# Designing a minibinder against a phage protein

The target is a phage protein with this sequence: MKTLHGRCIRRWKLRFKDICDSKVSSYFRKRDLKGFCRESGVITADAMIEDMAFNNAKFDFDGEYHGWSPEFSKFFDENREKYITEAHLFLNEEATNDEIDDLIEEEISNWN

The starting binder has this sequence: MDIDFDKFINYSAKEAAEKIVKELLEQAPDSIKPKIEKLYEKLIKLYKKMKRNSAIPVILYVLLQLEEL

Predicted starting complex, target first:
């Protein structure tokens, strides 16, 4: 079974595969790039999960997607594990490669 | 241009950016030096906003930018 985290890591590796295959050493690719993509992929997956968990909790809290409040913050903290778990299971099944790639491109664009 | 990026891996992001740009300017024809100087300005912005002090995203960013030249 492929997890969201493993899928995000793979998409990061694929994003740099072509440019790196012709421009850097095999050692760089196998050690340094792989490590960077693992870390970046975990960050991408965790951000997807947290964002969905937060939005789902916000919707349950007041029926709309509104901004932060102390009362919502307490509600989310008390129910965090539930919303995180549900978001993780959903994204394991439903996240598309295109959605993951879009987030990767957004992150790379923020390097500008 | 022929840069051995492996030698920059263990430097900080700032040091890697400085050393890579130095080598690019040493090898570049005069016609593209302004573009390399512009790349350095972008690299300064990059490493100042990075939380991690790693040369790896600097190297990857340089590779992406050089592809556009």
């Amino acid at each position: 079974m492929k997890t969201l985290h493993g899928r995000c890591i793979r998409r990061w590796k694929l994003r740099f595969k072509d440019i790196c295959d012709s421009k850097v050493s095999s050692y760089f690719r196998k050690r340094d790039l792989k490590g960077f993509c693992r870390e970046s992929g975990v960050i991408t997956a965790d951000a997807m999960i947290e964002d969905m968990a937060f939005n789902n909790a916000k919707f349950d809290f007041d029926g709309e997607y509104h901004g932060w409040s102390p009362e919502f913050s307490k509600f989310f903290d008390e129910n965090r594990e539930k919303y995180i778990t549900e978001a993780h299971l959903f994204l394991n099944e439903e996240a598309t490669n295109d959605e993951i790639d879009d987030l990767i491109e957004e992150e790379i664009s923020n390097w500008n | 241009m022929d840069i051995d990026f492996d030698k920059f891996i263990n430097y900080s992001a700032k040091e890697a950016a400085e050393k890579i740009v130095k080598e690019l300017l040493e090898q570049a024809p005069d016609s593209i030096k302004p573009k390399i100087e512009k790349l350095y300005e972008k690299l300064i912005k990059l490493y100042k906003k990075m939380k991690r002090n790693s040369a790896i995203p600097v190297i990857l960013y340089v590779l992406l930018q050089l592809e556009e030249l």

All structures and binding changes described here are a computational model's predictions, not experimental observations.

## The central patch and its borders

What does L60I do in the binder's helix 4?

It is disfavored by the calculation, so the starting design remains the current lead. L60 sits in a hydrophobic patch formed by target F16, L33, F36 and W111, whereas the variant cannot be placed reliably. Isoleucine has leucine's volume but branches closer to the backbone, which suggests that shape matters here as well as greasiness.

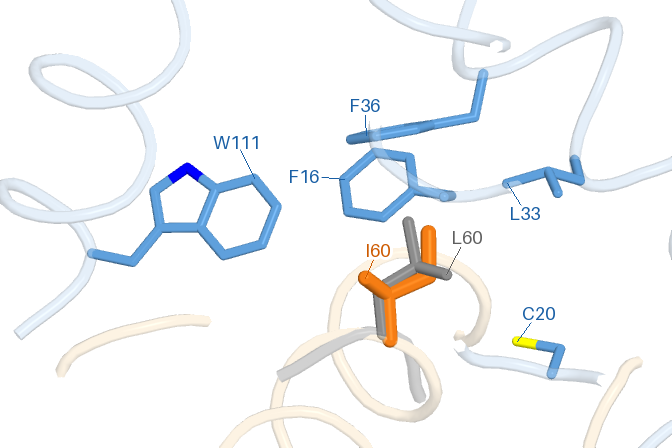
L60I beside target F16, L33, F36 and W111, with the old side chain gray, the new one orange and target residues blue. These views use one predicted model apiece and draw its polar contacts as dashes; the text follows the consensus of the predictions, so the two can differ.

How does L46F+P57A, in binder helices 3 and 4, fare?

It outperforms the start in silico and becomes the current lead. F46 keeps leucine's contact with target W111, while A57 only grazes target F36, where proline rested. Binder M50 now reaches target W111, and binder R52 gains packing and a hydrogen bond with target S40. An aromatic ring may suit the tryptophan, and alanine may suit the helix, but this step cannot separate the swaps.

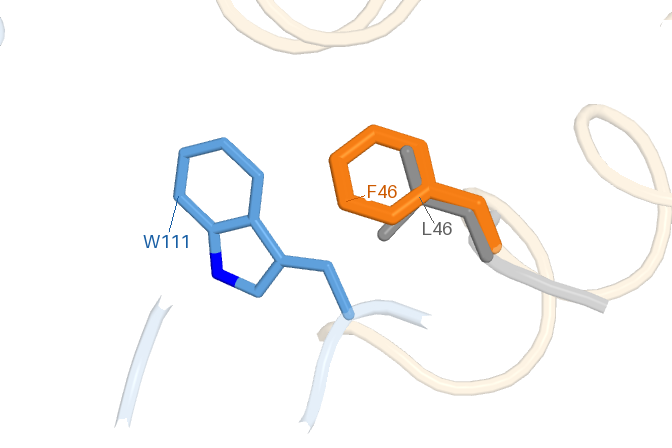
L46F beside target W111.

What follows from R52K+L60Y, in a binder loop and helix 4?

The pair is predicted to be very harmful and is dropped. In the current lead, R52 lies against target F36, S40 and I43, hydrogen-bonds to S40 and forms a salt bridge with E107. L60 meets target F16, F28, L33 and F36. The variant has no dependable binding arrangement. Lysine keeps the charge, while tyrosine brings bulk and a hydroxyl to an oily site, but either swap could contribute.

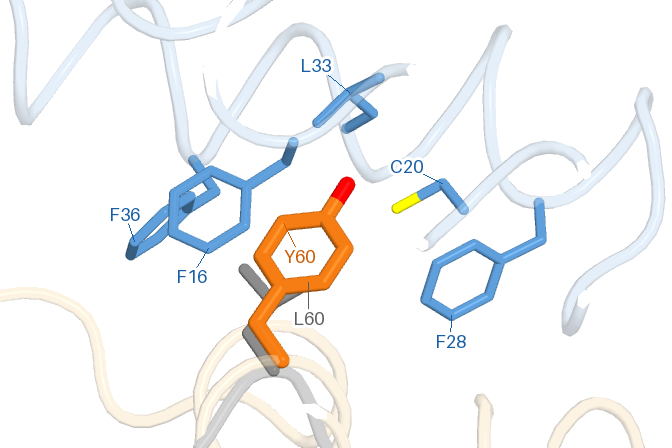
L60Y among target F16, F28, L33 and F36.

What is the effect of I9H+L60M, in binder helices 1 and 4?

It underperforms badly in silico and is set aside. I9 normally rests on target F28 and D32, next to the patch holding binder L60, but the model cannot settle on a complex for the variant. Histidine is more polar than isoleucine and methionine more flexible than leucine, so both might loosen the packing around target F28.

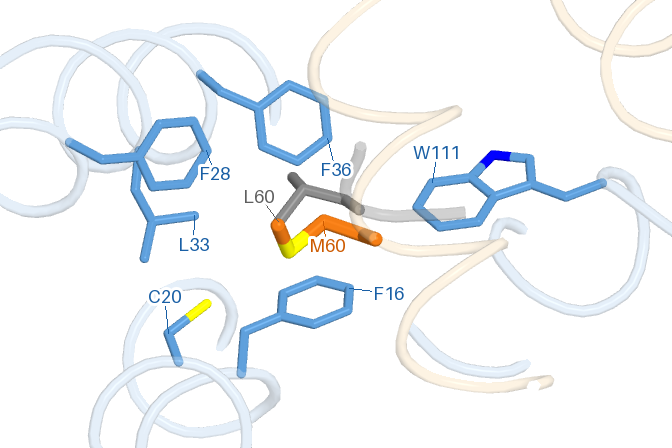
L60M among target F16, F28, L33, F36 and W111.

How does the binder respond to I59K+E67F, both in helix 4?

The calculation strongly disfavors this step, and the current lead stays. I59 contacts target F28 and E67 contacts target I19, but their replacements' contacts are uncertain because the binder has no reliable placement. A charge beside F28 could be costly, as could a rigid ring near I19.

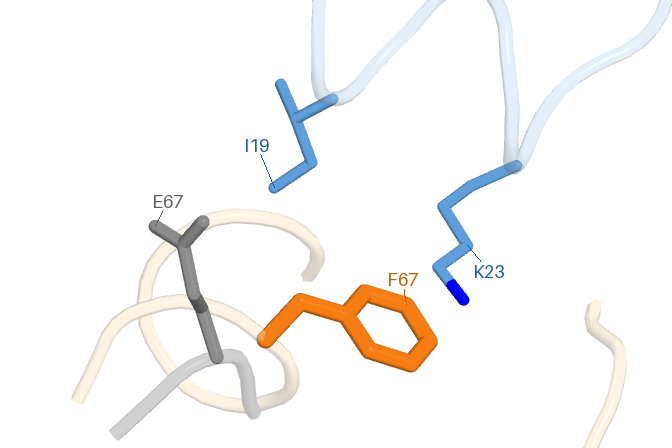
E67F near target I19 and K23.

What happens with I9E+L60F, in binder helices 1 and 4?

This combination is predicted to be very harmful and is not kept. No trustworthy complex emerges. Glutamate would put a negative charge where I9 meets target F28 and the acidic D32, inviting repulsion. Phenylalanine may be too broad for leucine's place among target F16, F28, L33 and F36.

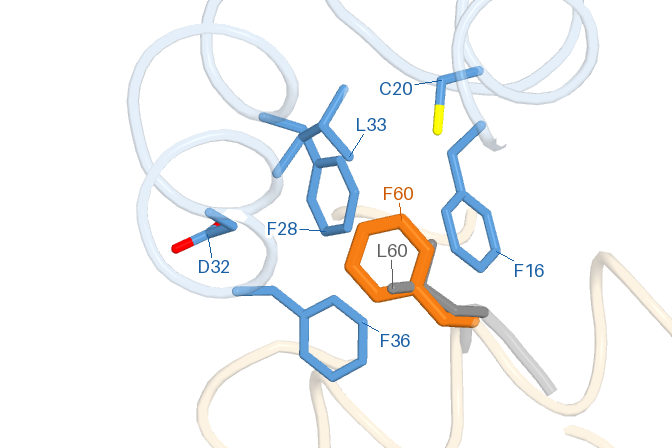
L60F among target F16, F28, L33 and F36.

## The edges of the interface

What does F5D do in binder helix 1?

It is strongly disfavored by the calculation and discarded. F5 only brushes target K23 and V24, yet the variant cannot be positioned with confidence. Such light contacts do not explain the result. Perhaps the ring supports the binder's own fold, a job that a small, charged aspartate would do poorly.

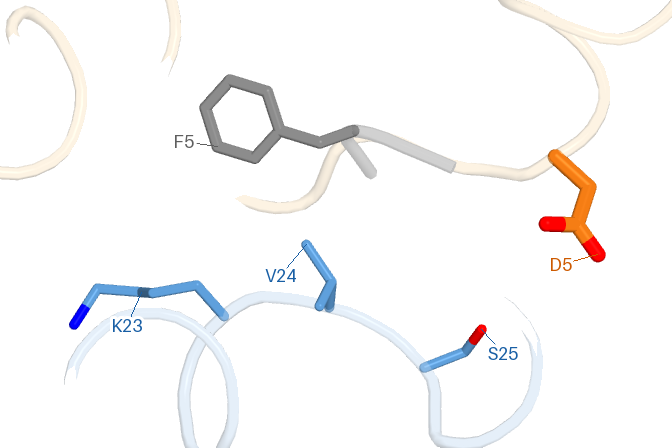
F5D, with the variant laid onto the earlier design's pose, near target K23, V24 and S25.

How does R52G, in the loop before binder helix 4, compare?

It is predicted to be harmless, with no clear gain, so the current lead keeps R52. Glycine makes no lasting contact, giving up arginine's packing against target F36, S40 and I43, its hydrogen bond to S40 and its salt bridge to E107. These interactions may add little overall, because polar groups must shed water and a long side chain must lose mobility to form them.

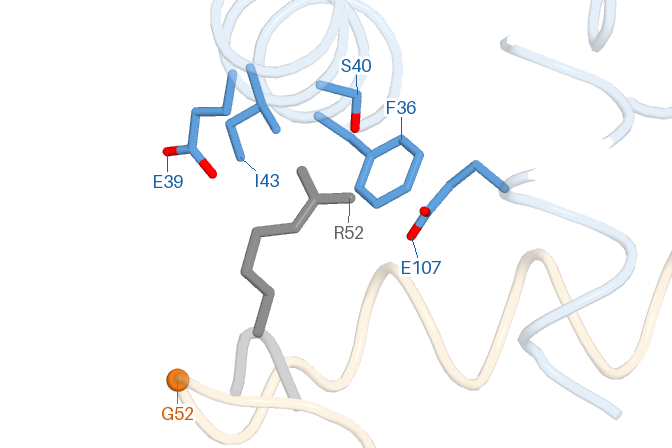
R52G near target F36, E39, S40, I43 and E107.

What comes of F46I+K49G, both in binder helix 3?

The pair underperforms by a wide margin in silico and is dropped. F46 and K49 both lean on target W111, and K49 hydrogen-bonds to the backbone of target N110 and N112. The variant's placement is unresolved. Losing the ring and the lysine plausibly undermines the hold on the target's C-terminal end, and glycine may also destabilize the helix.

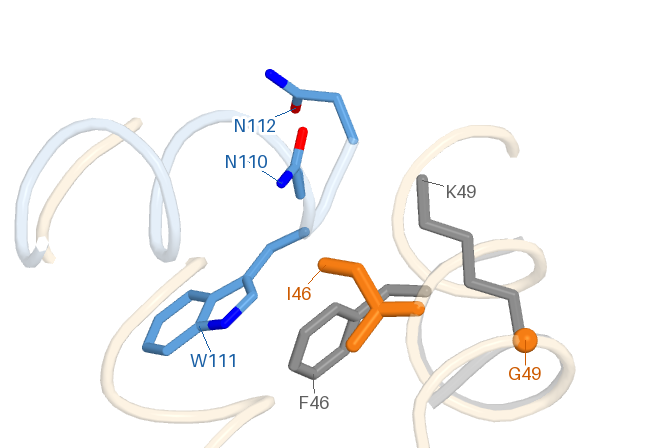
F46I+K49G beside target N110, W111 and N112.

## Helix 4 and the target's tryptophan

What does L63M do farther along binder helix 4?

It is favored by the calculation and joins the current lead. Leucine touches target I19 and K23, while methionine touches I19 and C20. Binder D6 also gains contact with target V24, and binder L60 loses contact with target F28. An unbranched, flexible side chain may follow this part of the target helix more closely.

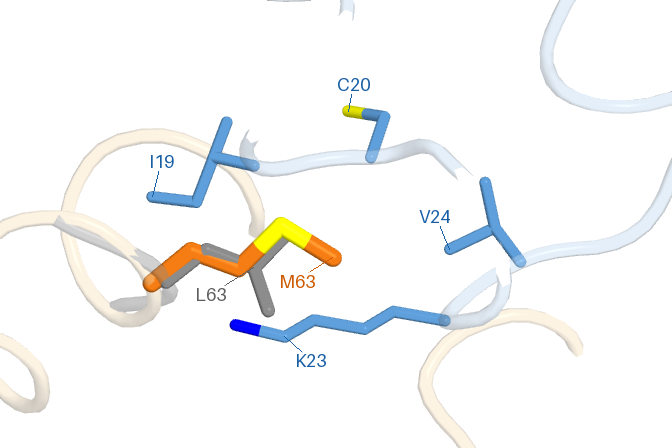
L63M beside target I19, C20, K23 and V24.

How do the adjacent binder swaps L60Q+Y61M fare?

They are predicted to be very harmful and are left behind. L60 nestles against target F16, L33 and F36, while Y61 lies on target W111 and hydrogen-bonds to N112. The model offers no firm arrangement for the variant. Glutamine would bring a polar amide into the oily patch, and methionine lacks tyrosine's ring and hydroxyl, so either could be responsible.

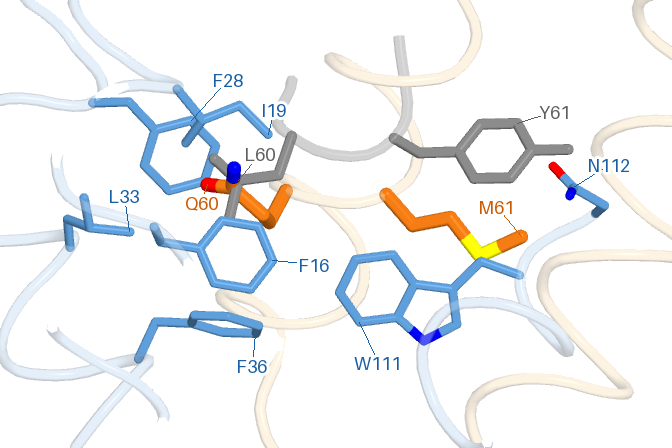
L60Q+Y61M near target F16, L33, F36, W111 and N112.

What is the result of L64M in the same binder helix?

It greatly underperforms in silico, so L64 stays. Methionine retains contact with target F16 and W111 but trades I19 for I108. Binder A57 gains target F36, binder M63 gains target K23 and V24, and binder D6 loses V24. These shifts do not readily explain so large a loss, though leucine's branched shape may fill this site better.

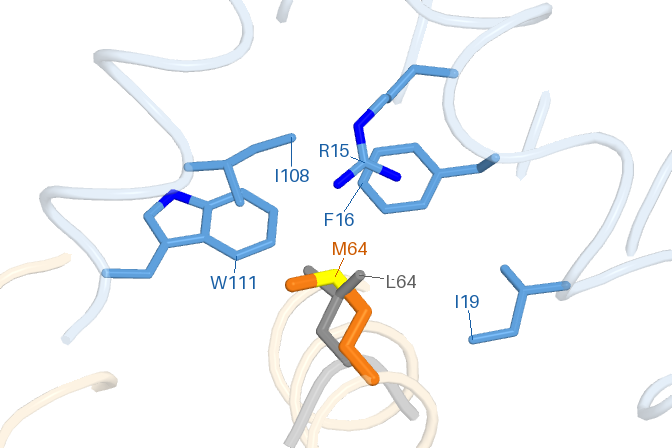
L64M among target F16, I19, I108 and W111.

What happens when F46L restores the starting residue in binder helix 3?

The reversal is strongly disfavored by the calculation, and F46 is retained. Either residue contacts target W111, but with leucine here, binder L64 loses target I19 and W111, while binder M63 gains target K23. This step isolates the value of F46 in the current lead. Its ring may help seat the tryptophan against helix 4.

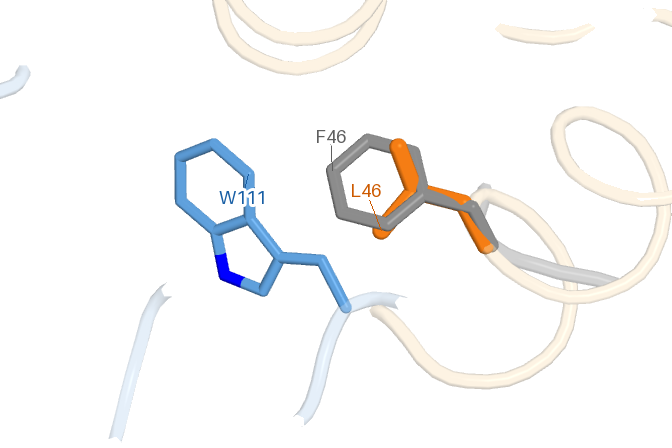
F46L beside target W111.

## Around the target's F28 and F36, and beyond the contact surface

How does R52M+M63I, in the binder's loop and helix 4, perform?

It is predicted to be very harmful and is not adopted. R52 only skims target E39 in the current lead, whereas M52 rests on target F36. I63 keeps target I19 but exchanges C20 for K23, and binder D6 loses target V24. Since R52G changes little, isoleucine's branching near the backbone at position 63 is the likelier problem, although it is not tested alone.

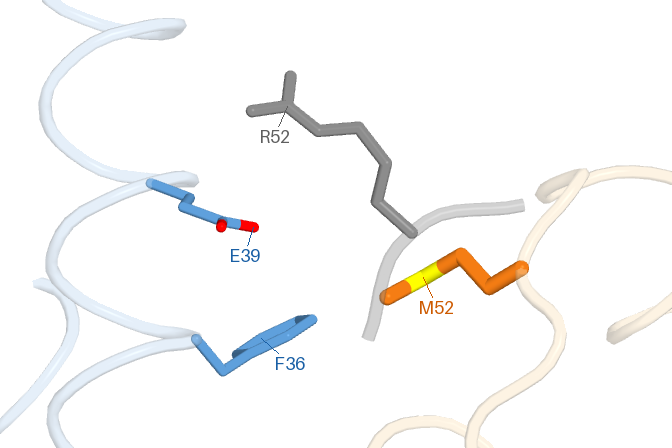
R52M near target F36 and E39.

What does the charge reversal K14E do in binder helix 2?

It is about neutral in the calculation, and the current lead keeps K14. Neither lysine nor glutamate makes a persistent contact with the target, which probably explains why the sign of the charge matters so little.

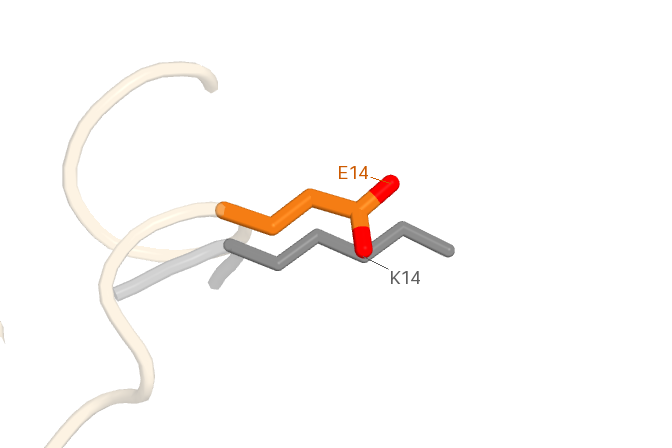
K14E, with no target residue close enough to be drawn.

How does I56V, early in binder helix 4, compare?

It is predicted to be harmless but no clear improvement, so I56 remains. The smaller valine keeps target D32 and F36 while losing F28, and binder M63 picks up target V24. Both side chains are branched and hydrophobic, and isoleucine's extra reach appears dispensable.

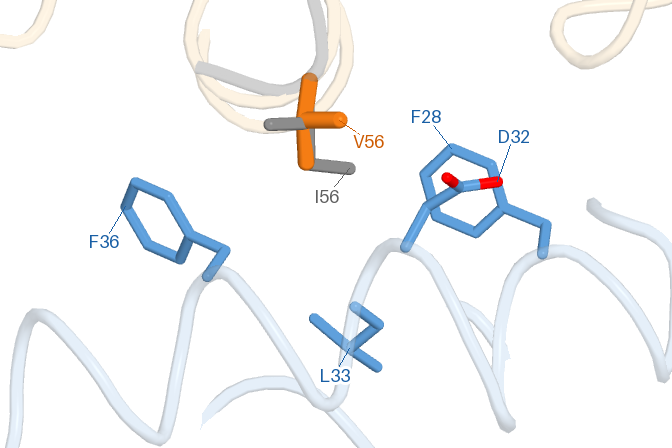
I56V beside target F28, D32, L33 and F36.

What is the effect of I9T+S31E, in binder helices 1 and 3?

The pair is predicted to be helpful, and both swaps enter the current lead. T9 meets target F28 and D32 as isoleucine does, while binder position 31 has no stable target contact before or after. Binder L60 regains target F28, and binder M63 gains target V24. Threonine may suit a partly polar border, or glutamate may stabilize its helix, but neither can be credited alone.

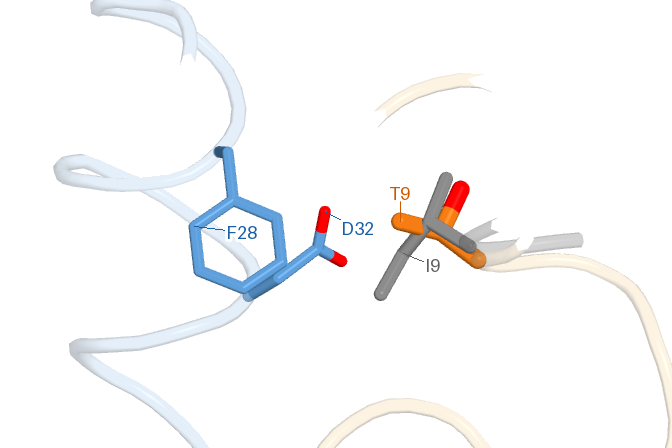
I9T beside target F28 and D32.

What does A57L do in binder helix 4?

It underperforms sharply in silico, so A57 stays. Alanine contacts target F36, and leucine reaches W111 as well. Binder R52 gains a salt bridge to target E39, while binder D6 loses target V24. Added contacts need not mean a better fit: the larger side chain may crowd the aromatic rings and shift the binder.

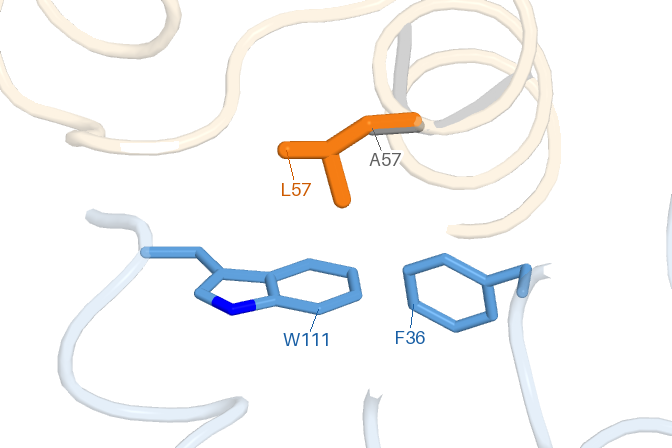
A57L beside target F36 and W111.

How does L60P+L64R, also in binder helix 4, turn out?

The calculation strongly disfavors it, leaving the current lead unchanged. L60 engages target F16, F28, L33 and F36, and L64 engages target F16 and W111, but the variant yields no credible complex. Proline probably disrupts the helix, and arginine would bring charge into a hydrophobic site.

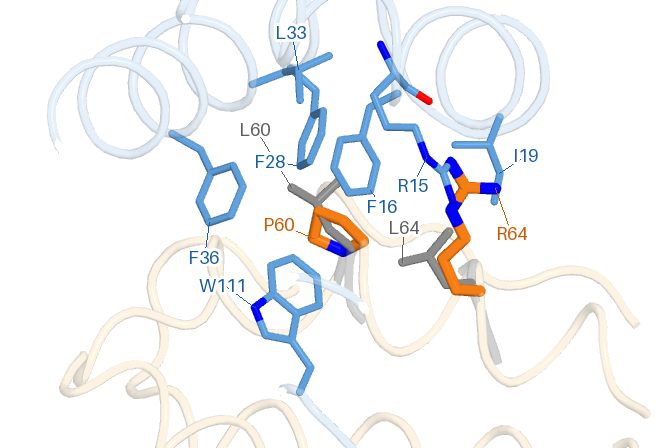
L60P+L64R, with the variant laid onto the earlier design's pose, near target F16, F28, L33, F36 and W111.

## What this target wants from a binder

The best design overall carries I9T+S31E+L46F+P57A+L63M. It far outperforms the start in silico, and its interface is predicted with confidence.

Its sequence is: MDIDFDKFTNYSAKEAAEKIVKELLEQAPDEIKPKIEKLYEKLIKFYKKMKRNSAIAVILYVMLQLEEL

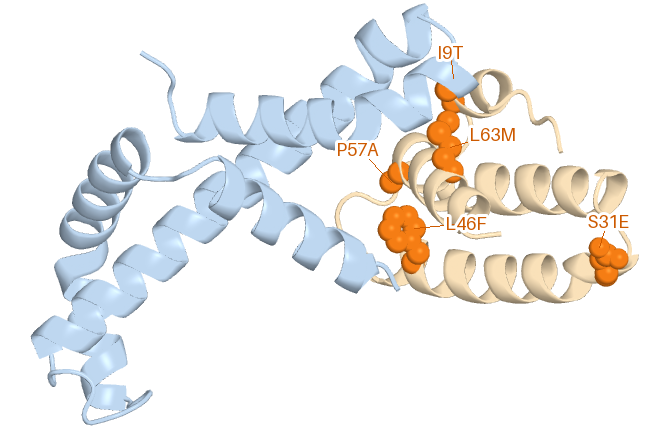
The final complex, with the target pale blue, the binder pale orange and side chains that differ from the start as orange spheres.

The predictions favor a closely fitted hydrophobic face on binder helix 4. That means leucine at 60 against target F16, F28, L33 and F36, leucine at 64 against target F16 and W111, and methionine at 63 beside target I19. Small alanine is preferred to leucine at 57, while 56 accepts isoleucine or valine. On helix 3, phenylalanine at 46 is favored against target W111.

Binder I59, M50 and Y61 add packing, and binder D6, K49, Y61 and Q65 supply hydrogen bonds at the edges, though none is tested alone. Binder T9 and E31 are favored as a pair, whereas R52's side chain and the sign of the charge at 14 appear to matter little.

The predictions argue against aspartate at binder position 5, extra bulk at 57 and even a mild change to methionine at 64. Every variant that replaces L60 is disfavored, although only isoleucine is tried alone. Charged or polar residues in the central patch appear only in disfavored pairs and also look best avoided.